# Interface chemistry of a nanobody modelled against a TrfB-related protein

An asparagine at the end of a helix, just before a short glycine–valine turn, marked the middle of the site studied here. It belonged to a TrfB-related DNA-binding protein from *Azohydromonas*, whose sequence as used may represent a single domain.

Target sequence: MAKASMTAEEFDVVRERLVKMTPDNAAAARKVLVDGIPPIEVAQQCNMSKQRLNGILNSVRAAANGVPVSWVRVEVWVPPELVQQVRDIEERAKAKLGGTPQ

Starting nanobody: QVQLVESVGGLVQPGDSLRLSCAASGPSAGINAMAWFRQVPGKEREFVSHINIFGDTNYADSVEGRFTISRDSAKRTVYLQMNTLAPEDTAAYYCAAVALGKFPGTRPSDYDSWGQGTLVTVSS

In silico complex, binder last:
């Protein structure tokens, strides 16, 4: 079920953070996120694979949440006493993204 | 910069339900996530719930299953449906927001804008 996730104005704000994204890729993402067109249909209209389009959409979602598209999610088992150290690693990494380092 | 206007809270009985709303207005910079926090007298401000622009939700353990957050993106409004209220839910409830491009965490410092708070009292 396709539903728009963003207004055009919201998409434009996020788009500005994706300076390396081509206009064609941005237009494809806009069709899904703003216009609410199903991803399968957009991939066909733009002559790209579903995997290619999903990568483009994930770039937009990452930018909206302040997470670089190059970051990876990892899932690990750790002893309970180390959980805070794992969270600290993430917090330090995010702090470096949050603006001017001290 | 974003202004947040919360609905009026209330005085309710244990087991009752209450719905809070928070509407965002102001600059068109865009909001990634809106959140609810609460502060019980004598304690630190505590995360209750947040919802981001894509509809992803998160809840504090103490309210999961009883509270539901939702968002009307067209109106830039977030709602908190609070069911099965108990005296320990008595608190000042604060709406918060964080801009597009920023991570919506569970700490007060993760949020850019705050409402004035609204009091919810559950009789004991």
């Amino acid at each position: 079920m396709a539903k728009a996730s963003m207004t055009a104005e919201e998409f434009d704000v996020v788009r500005e953070r994706l300076v390396k994204m081509t206009p064609d890729n941005a237009a494809a993402a806009r069709k899904v996120l703003v216009d609410g067109i199903p991803p399968i249909e957009v991939a066909q209209q733009c002559n790209m694979s579903k995997q290619r389009l999903n990568g483009i959409l994930n770039s937009v979602r990452a930018a909206a949440n302040g997470v670089p598209v190059s970051w990876v999610r990892v899932e690990v088992w750790v002893p309970p006493e180390l959980v805070q150290q794992v969270r600290d690693i993430e917090e330090r990494a995010k702090a470096k993204l949050g603006g001017t380092p001290q | 910069q974003v202004q947040l206007v919360e609905s009026v809270g209330g005085l309710v009985q244990p087991g009752d339900s209450l719905r809070l709303s928070c509407a965002a207005s102001g600059p068109s910079a865009g909001i990634n996530a809106m959140a609810w926090f609460r502060q019980v007298p004598g304690k630190e401000r505590e995360f209750v719930s947040h919802i981001n622009i894509f509809g992803d939700t998160n809840y504090a353990d103490s309210v999961e299953g009883r509270f539901t957050i939702s968002r009307d993106s067209a109106k830039r409004t977030v709602y908190l449906q609070m069911n099965t209220l108990a005296p320990e839910d008595t608190a000042a409830y604060y709406c918060a927001a964080v801009a597009l491009g920023k991570f919506p965490g569970t700490r007060p410092s993760d949020y850019d804008s705050w409402g004035q708070g609204t009091l919810v009292t559950v009789s004991s």

All structures and effects on binding described here were computed, and none was measured in the laboratory. Residues were numbered sequentially along each chain, without an antibody numbering scheme.

In the starting model, that asparagine, target N65, and its neighbour A64 were hydrogen-bonded by binder N32 in CDR1 and by the CDR3 backbone. Binder I53 and F54 in CDR2 covered target M6, while L100 and F103 in CDR3 lay against target V13/V14 and V67/K94, respectively. Each mutant was made from, and compared with, the best design so far.

## 1. D56Q and G101L

The D56Q and G101L replacements seemed to help predicted binding, and both were carried forward. In CDR3, L101 retained the glycine's backbone hydrogen bond to target A64 and added packing against target V14 and R17. In CDR2, Q56 rested on target R73, whereas the aspartate had lacked a steady partner. Binder K75 also gained a hydrogen bond to the backbone of target S5. Added surface coverage plausibly explained the gain, although neither replacement was tested alone.

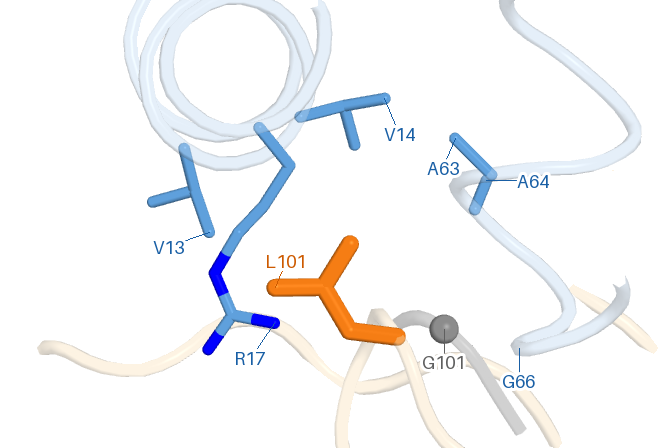
G101L beside target V14, R17 and A64, with the old residue gray, the new one orange and the target's residues blue. Dashes in these pictures mark polar contacts in a single prediction; the text goes by what most predictions agree on, which may be fewer bonds.

## 2. I53D

For I53D, the prediction was sharply reduced binding, and the mutant was discarded. The CDR2 isoleucine had packed against target M6 and E10; with aspartate, no reliable complex was obtained. A carboxylate here probably both removed nonpolar cover from the methionine and repelled the glutamate.

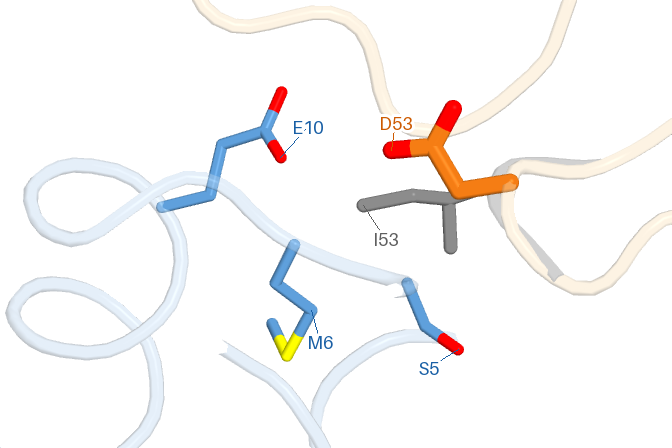
I53D, laid onto the earlier pose, near target S5, M6 and E10.

## 3. N58E and F103Q

In the model, N58E with F103Q left the binder worse at binding, and neither was kept. E58 brought a CDR2 negative charge close to target E90. Q103 preserved the backbone hydrogen bond to target N65 and the packing on V67 and K94, but lost the ring's contact with E90. The salt bridge from binder D110 to target K94 and the bond from binder K75 also disappeared. Repulsion, reduced packing or both could have been responsible.

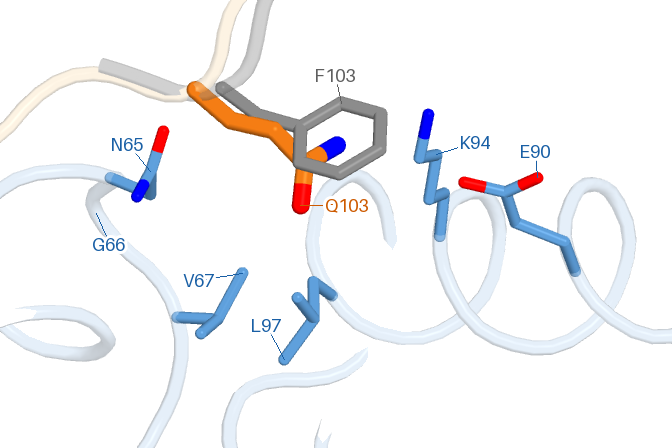
F103Q among target N65, V67, E90 and K94.

## 4. Y59D

With Y59D, computed binding came out about equal to that of the best design so far, so tyrosine was retained. A backbone hydrogen bond from this CDR2 position to target R87 gave way to a glancing contact, and binder Q56 left target R73. Neither interaction appeared essential.

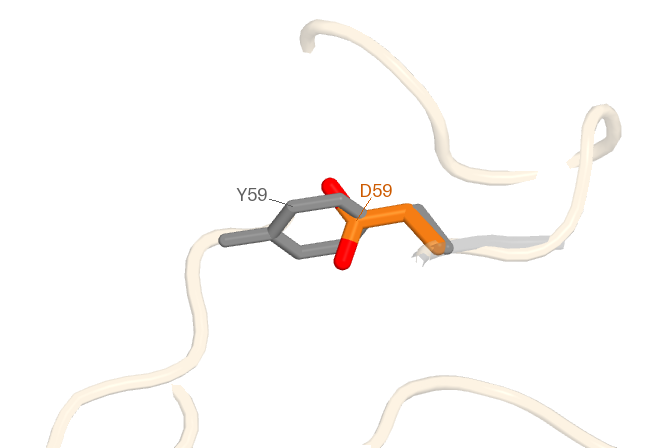
Y59D, with the old binder laid onto the new pose and no target residue close enough to draw.

## 5. L100I and G105P

L100I and G105P, applied together, yielded a much looser predicted binder and were rejected. No trustworthy pose emerged. Binder L100 had fitted against target E10, V13, V14 and A64, while G105 only grazed K94. Isoleucine branches nearer the backbone than leucine, and proline forbids many conformations open to glycine, so either might have distorted CDR3.

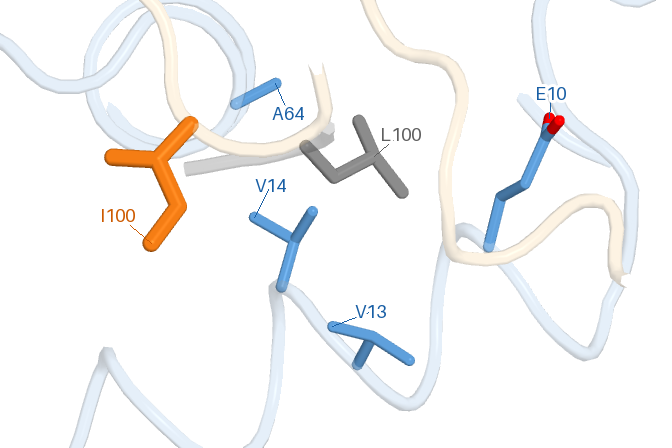
L100I, laid onto the earlier pose, against target E10, V13, V14 and A64.

## 6. N32D and K102R

The N32D and K102R pair seemed to hurt predicted binding severely and was dropped. The model could not place this mutant with confidence. Binder N32 had hydrogen-bonded to target N65 and the A64 backbone, whereas K102 in CDR3 had merely brushed that region. Aspartate lacks the amide's hydrogen-bond donor, making N32D the likelier, though unproven, cause.

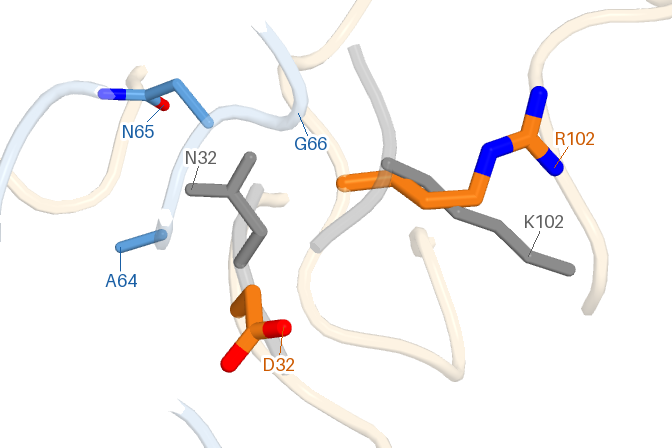
N32D and K102R, laid onto the earlier pose, around target A64, N65 and G66.

## 7. L100R and F103Y

For L100R with F103Y, the prediction was greatly reduced binding, and neither was adopted. No dependable pose was found. Arginine put a long, charged side chain where leucine had met the target's V13 and V14, while tyrosine added a hydroxyl to the ring beside target V67, E90 and K94. The former was the more drastic chemical change, but this mutant could not separate them.

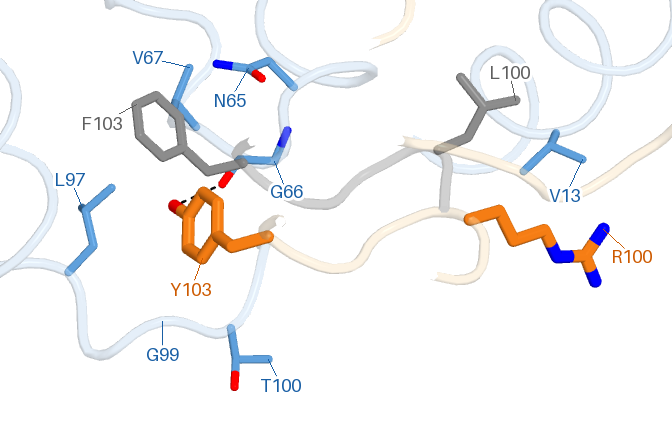
F103Y and L100R with target V13, N65, V67 and L97.

## 8. N58R

In the model, N58R left the binder better at binding, and it was carried forward. The asparagine had scarcely reached target R87, but arginine formed a salt bridge with target E90. Elsewhere, binder P104 settled against target N65 and binder R107 paired with target E91. Together with the poorer N58E-containing mutant, this single replacement suggested that the acidic face of that helix favored a positive partner.

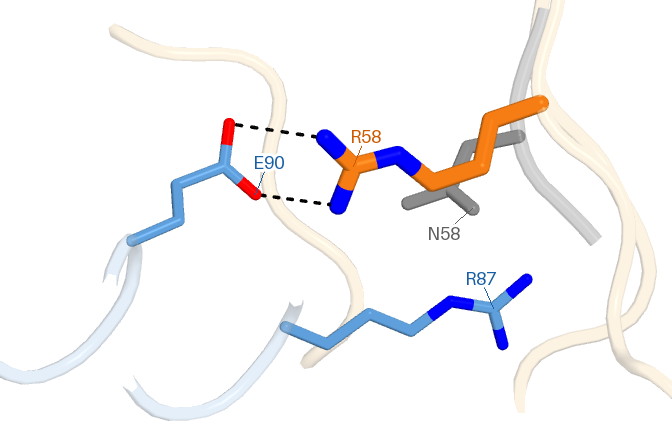
N58R beside target R87 and E90.

## 9. A29R and T106R

With A29R and T106R, computed binding came out stronger than for the best design so far, and both were kept. R29 in CDR1 packed on target V13, which alanine had hardly touched. R106 in CDR3 lay against target R87 despite their like charges, replacing threonine's marginal contact with E91. Binder I53 lost its contact with target E10. Packing by the long arginine side chains may have outweighed these costs, though their separate contributions were unknown.

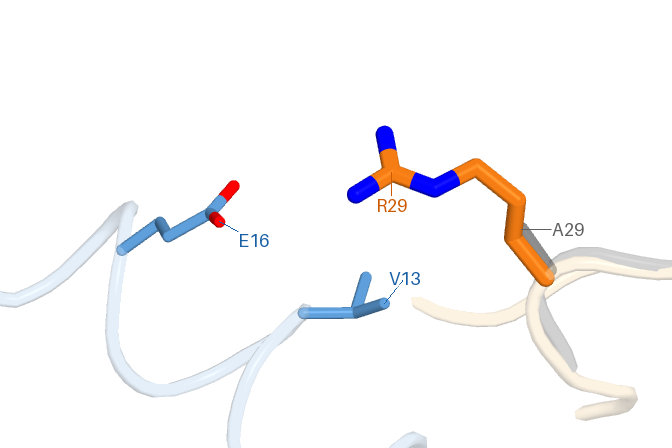
A29R near target V13 and E16.

## 10. N52R and R107K

N52R and R107K yielded a far looser binder in the prediction and were discarded. N52 in CDR2 had hydrogen-bonded to target N65, which R52 only skimmed. K107 made no lasting contact, whereas arginine had packed and formed a salt bridge with target E91. Binder P104 also left N65, although K75 regained its bond to target S5. Retaining the charge at 107 did not preserve the salt bridge here, perhaps because lysine is shorter or because R52 shifted the fit.

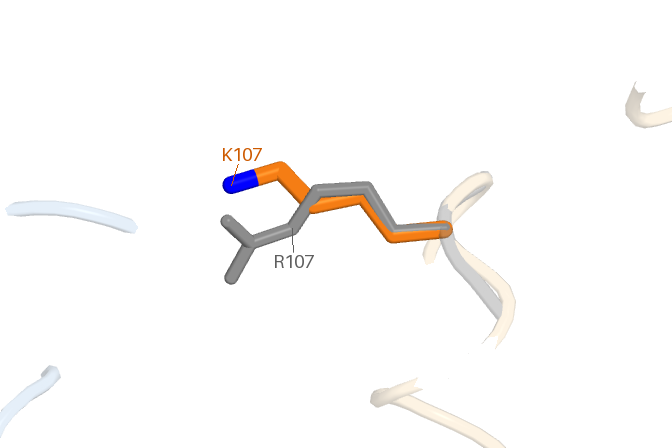
R107K, with the old binder laid onto the new pose and no target residue near enough to show.

## 11. L101M and D110L

The L101M and D110L changes seemed to hurt modelled binding badly, and both were rejected. M101 reproduced leucine's contacts with target V13, V14, R17 and A64. L110 in CDR3, however, could not maintain the aspartate's salt bridge to target K94. Binder N32 also lost its bond to target A64, and F103 and P104 lost packing on target E90 and N65. This pattern pointed to D110L without isolating it.

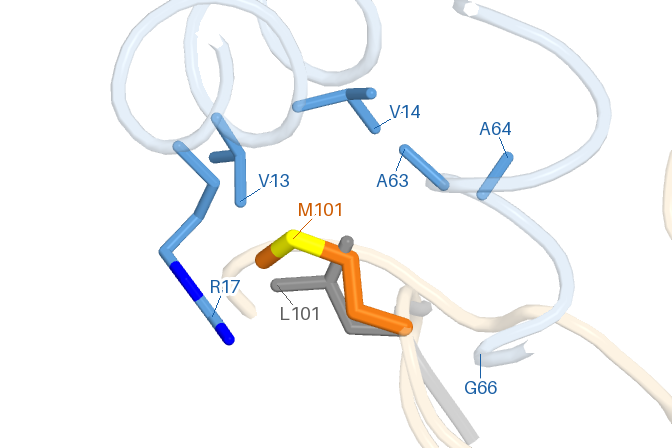
L101M against target V13, V14, R17 and A64.

## 12. Y59F and F103Y

For Y59F with F103Y, the prediction was enhanced binding, and both were carried forward. Y103 kept the ring's packing on target V67, E90 and K94 and the backbone bond to N65, while adding a hydrogen bond to E90. Binder D110 gained packing on target K94. Position 59 had no steady contact before or after, so the new hydroxyl at 103 was the more plausible contributor. Its accommodation here also implicated L100R in mutant 7.

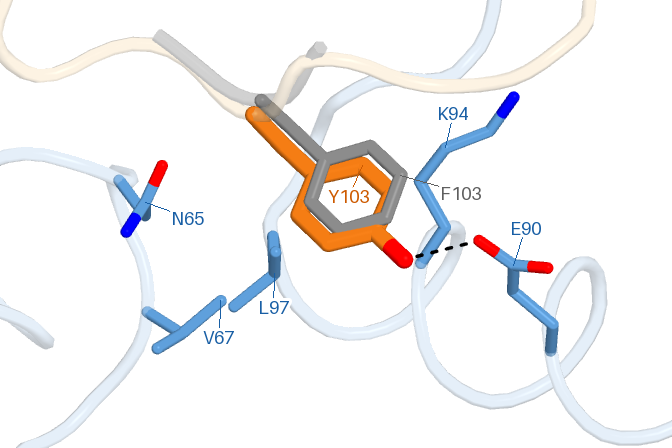
F103Y among target N65, V67, E90 and K94.

## 13. N32S and K102V

In the model, N32S with K102V left the binder much worse at binding, and the pair was dropped. No credible pose remained. Serine was probably too short to reproduce the asparagine's bonds to target A64 and N65. As in mutant 6, however, the lightly contacting K102 changed too, and a role for it in shaping CDR3 could not be excluded.

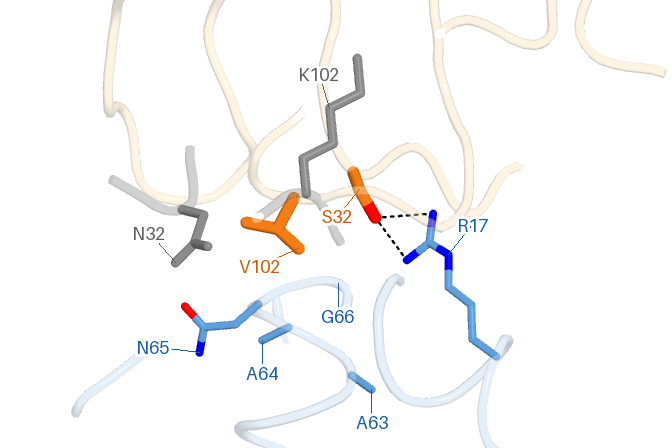
K102V and N32S near target A64, N65 and G66.

## 14. L101P and P104T

With L101P and P104T, computed binding came out far weaker than for the best design so far, and neither was retained. The complex could not be modelled reliably. Proline lacks the backbone NH that glycine, leucine and methionine could all offer target A64, and has less reach toward V13, V14 and R17. Threonine meanwhile replaced a rigid ring that had rested on target N65. Either could have disrupted the loop.

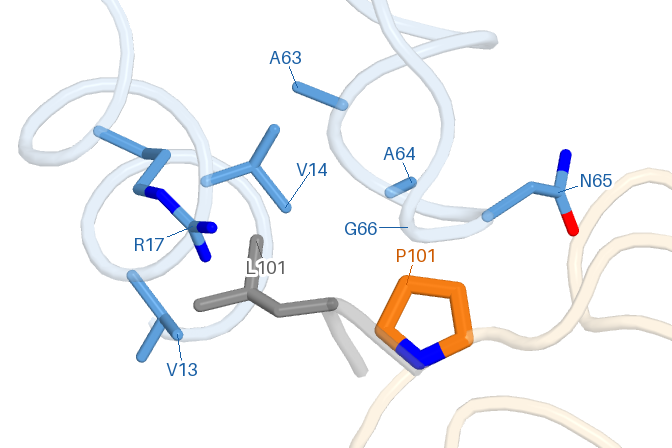
L101P, laid onto the earlier pose, beside target V13, V14, R17 and A64.

## 15. I53Y and R107D

I53Y and R107D yielded a much looser predicted binder and were set aside. No convincing pose was obtained. Tyrosine added bulk where isoleucine had packed on target M6 and E10, and aspartate reversed the charge that had paired with target E91. Repulsion from that acidic helix face was a reasonable, unconfirmed explanation.

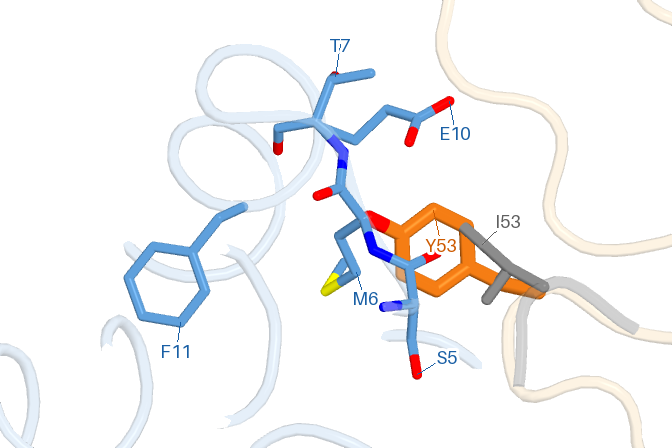
I53Y, laid onto the earlier pose, near target M6, E10 and F11.

## 16. R58Y and R106P

The R58Y and R106P replacements seemed to hurt predicted binding greatly and were not kept. Neither new residue held a steady contact, so the salt bridge to target E90 and the packing on target R87 were lost. Binder Y103 also stopped packing on E90, and R107 disengaged from target E91. Removing both arginines apparently loosened the hold on this helix, and proline may also have reshaped CDR3.

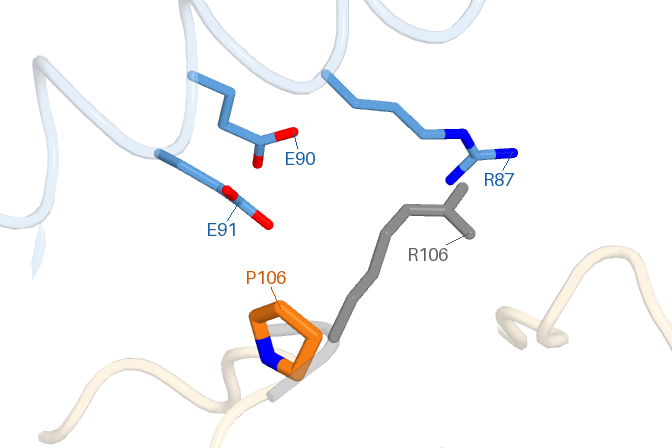
R106P beside target R87, E90 and E91.

## 17. L100F and Y103F

For L100F with Y103F, the prediction was steeply reduced binding, and the mutant was rejected. It had no reliable pose. Reverting position 103 removed the hydroxyl that bonded to target E90, but phenylalanine had been accommodated there earlier. Suspicion therefore fell on F100, whose ring may not have fitted leucine's place against target E10, V13 and V14.

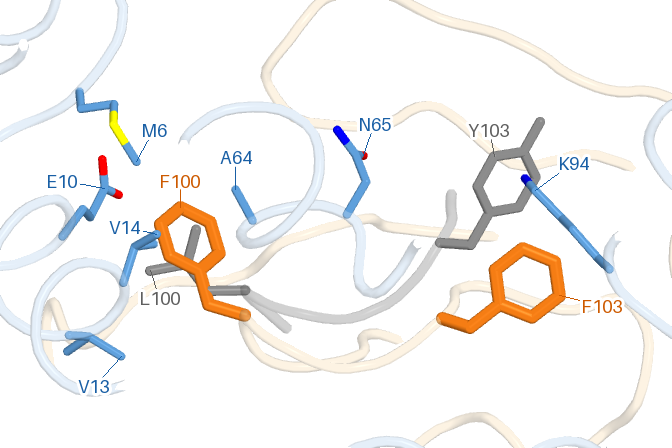
Y103F and L100F with target E10, V13, V14, N65 and K94.

## 18. Y103K and R106T

In the model, Y103K with R106T left the binder far worse at binding, and both were discarded. No dependable complex formed. T106 gave up arginine's packing on target R87, but had been compatible with earlier poses. K103 was thus the likelier cause, replacing the ring against target V67 with a flexible, positive side chain beside target K94.

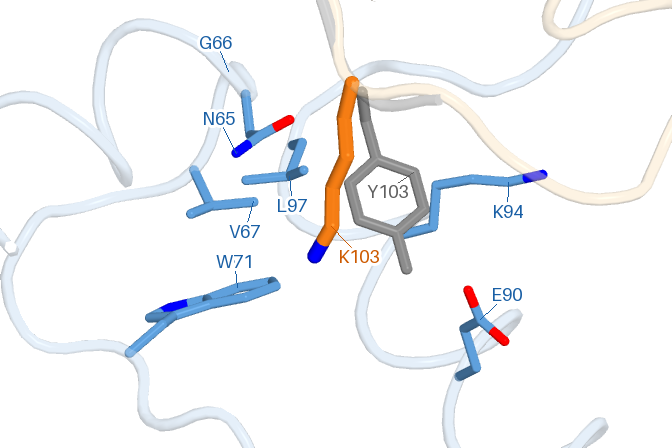
Y103K, laid onto the earlier pose, among target V67, E90 and K94.

## 19. I53Y and D110Q

With I53Y and D110Q, computed binding came out much weaker than for the best design so far, and neither was adopted. Y53 still packed on target M6 and E10 and added hydrogen bonds to E10 and the S5 backbone, which binder K75 also bonded. However, neighbouring F54 lost target S5 and M6, binder N32 lost its bond to target A64, and Q110 abandoned target K94. Crowding by tyrosine, the missing salt bridge or both apparently outweighed the new bonds.

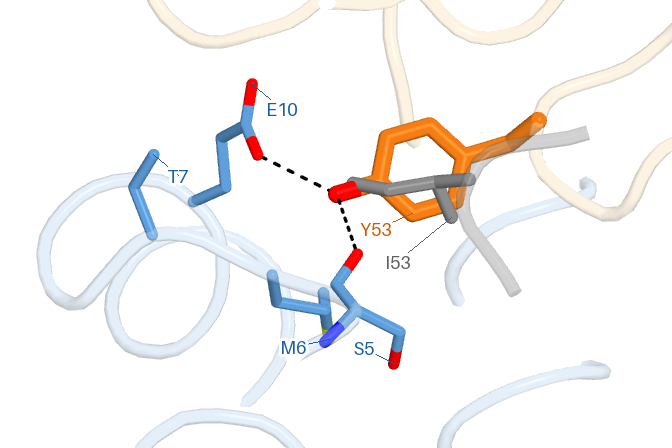
I53Y against target S5, M6 and E10.

## The resulting design and the target's preferences

Mutant 12 was the best design overall, combining A29R, D56Q, N58R, Y59F, G101L, F103Y and T106R. Its predicted binding was far better than that of the starting nanobody, and its interface was modelled with confidence.

Final sequence: QVQLVESVGGLVQPGDSLRLSCAASGPSRGINAMAWFRQVPGKEREFVSHINIFGQTRFADSVEGRFTISRDSAKRTVYLQMNTLAPEDTAAYYCAAVALLKYPGRRPSDYDSWGQGTLVTVSS

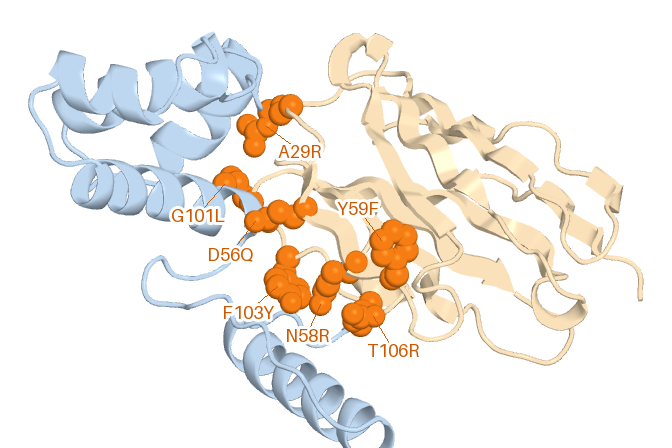
The final complex, with the target pale blue, the binder pale orange and side chains differing from the start as orange spheres.

At the centre of the site, the predictions favored neutral hydrogen-bonding partners for target A64 and N65: asparagines at binder positions 32 and 52, and the backbone at 101 and 103, with P104 packed alongside. The surface around target M6, V13 and V14 suited nonpolar residues of particular shapes, namely I53, F54, L100 and L101. At 103, they favored an aromatic ring against target V67 and K94, preferably tyrosine, which could bond to E90.

Along the target's charged helix, the predictions favored binder R58 opposite E90, R107 opposite E91 and D110 opposite K94; the final model also paired framework D61 with target R87. Binder Q56, R29 and R106 added peripheral packing, while position 59 tolerated varied chemistry.

The predictions argued most directly against aspartate at 53. Less certainly, because these replacements came in pairs, they disfavored acids facing target E90 or E91, tyrosine at 53, proline at 101, lysine at 103, and giving up N32, N52, L100, R107 or D110, even for a close chemical relative.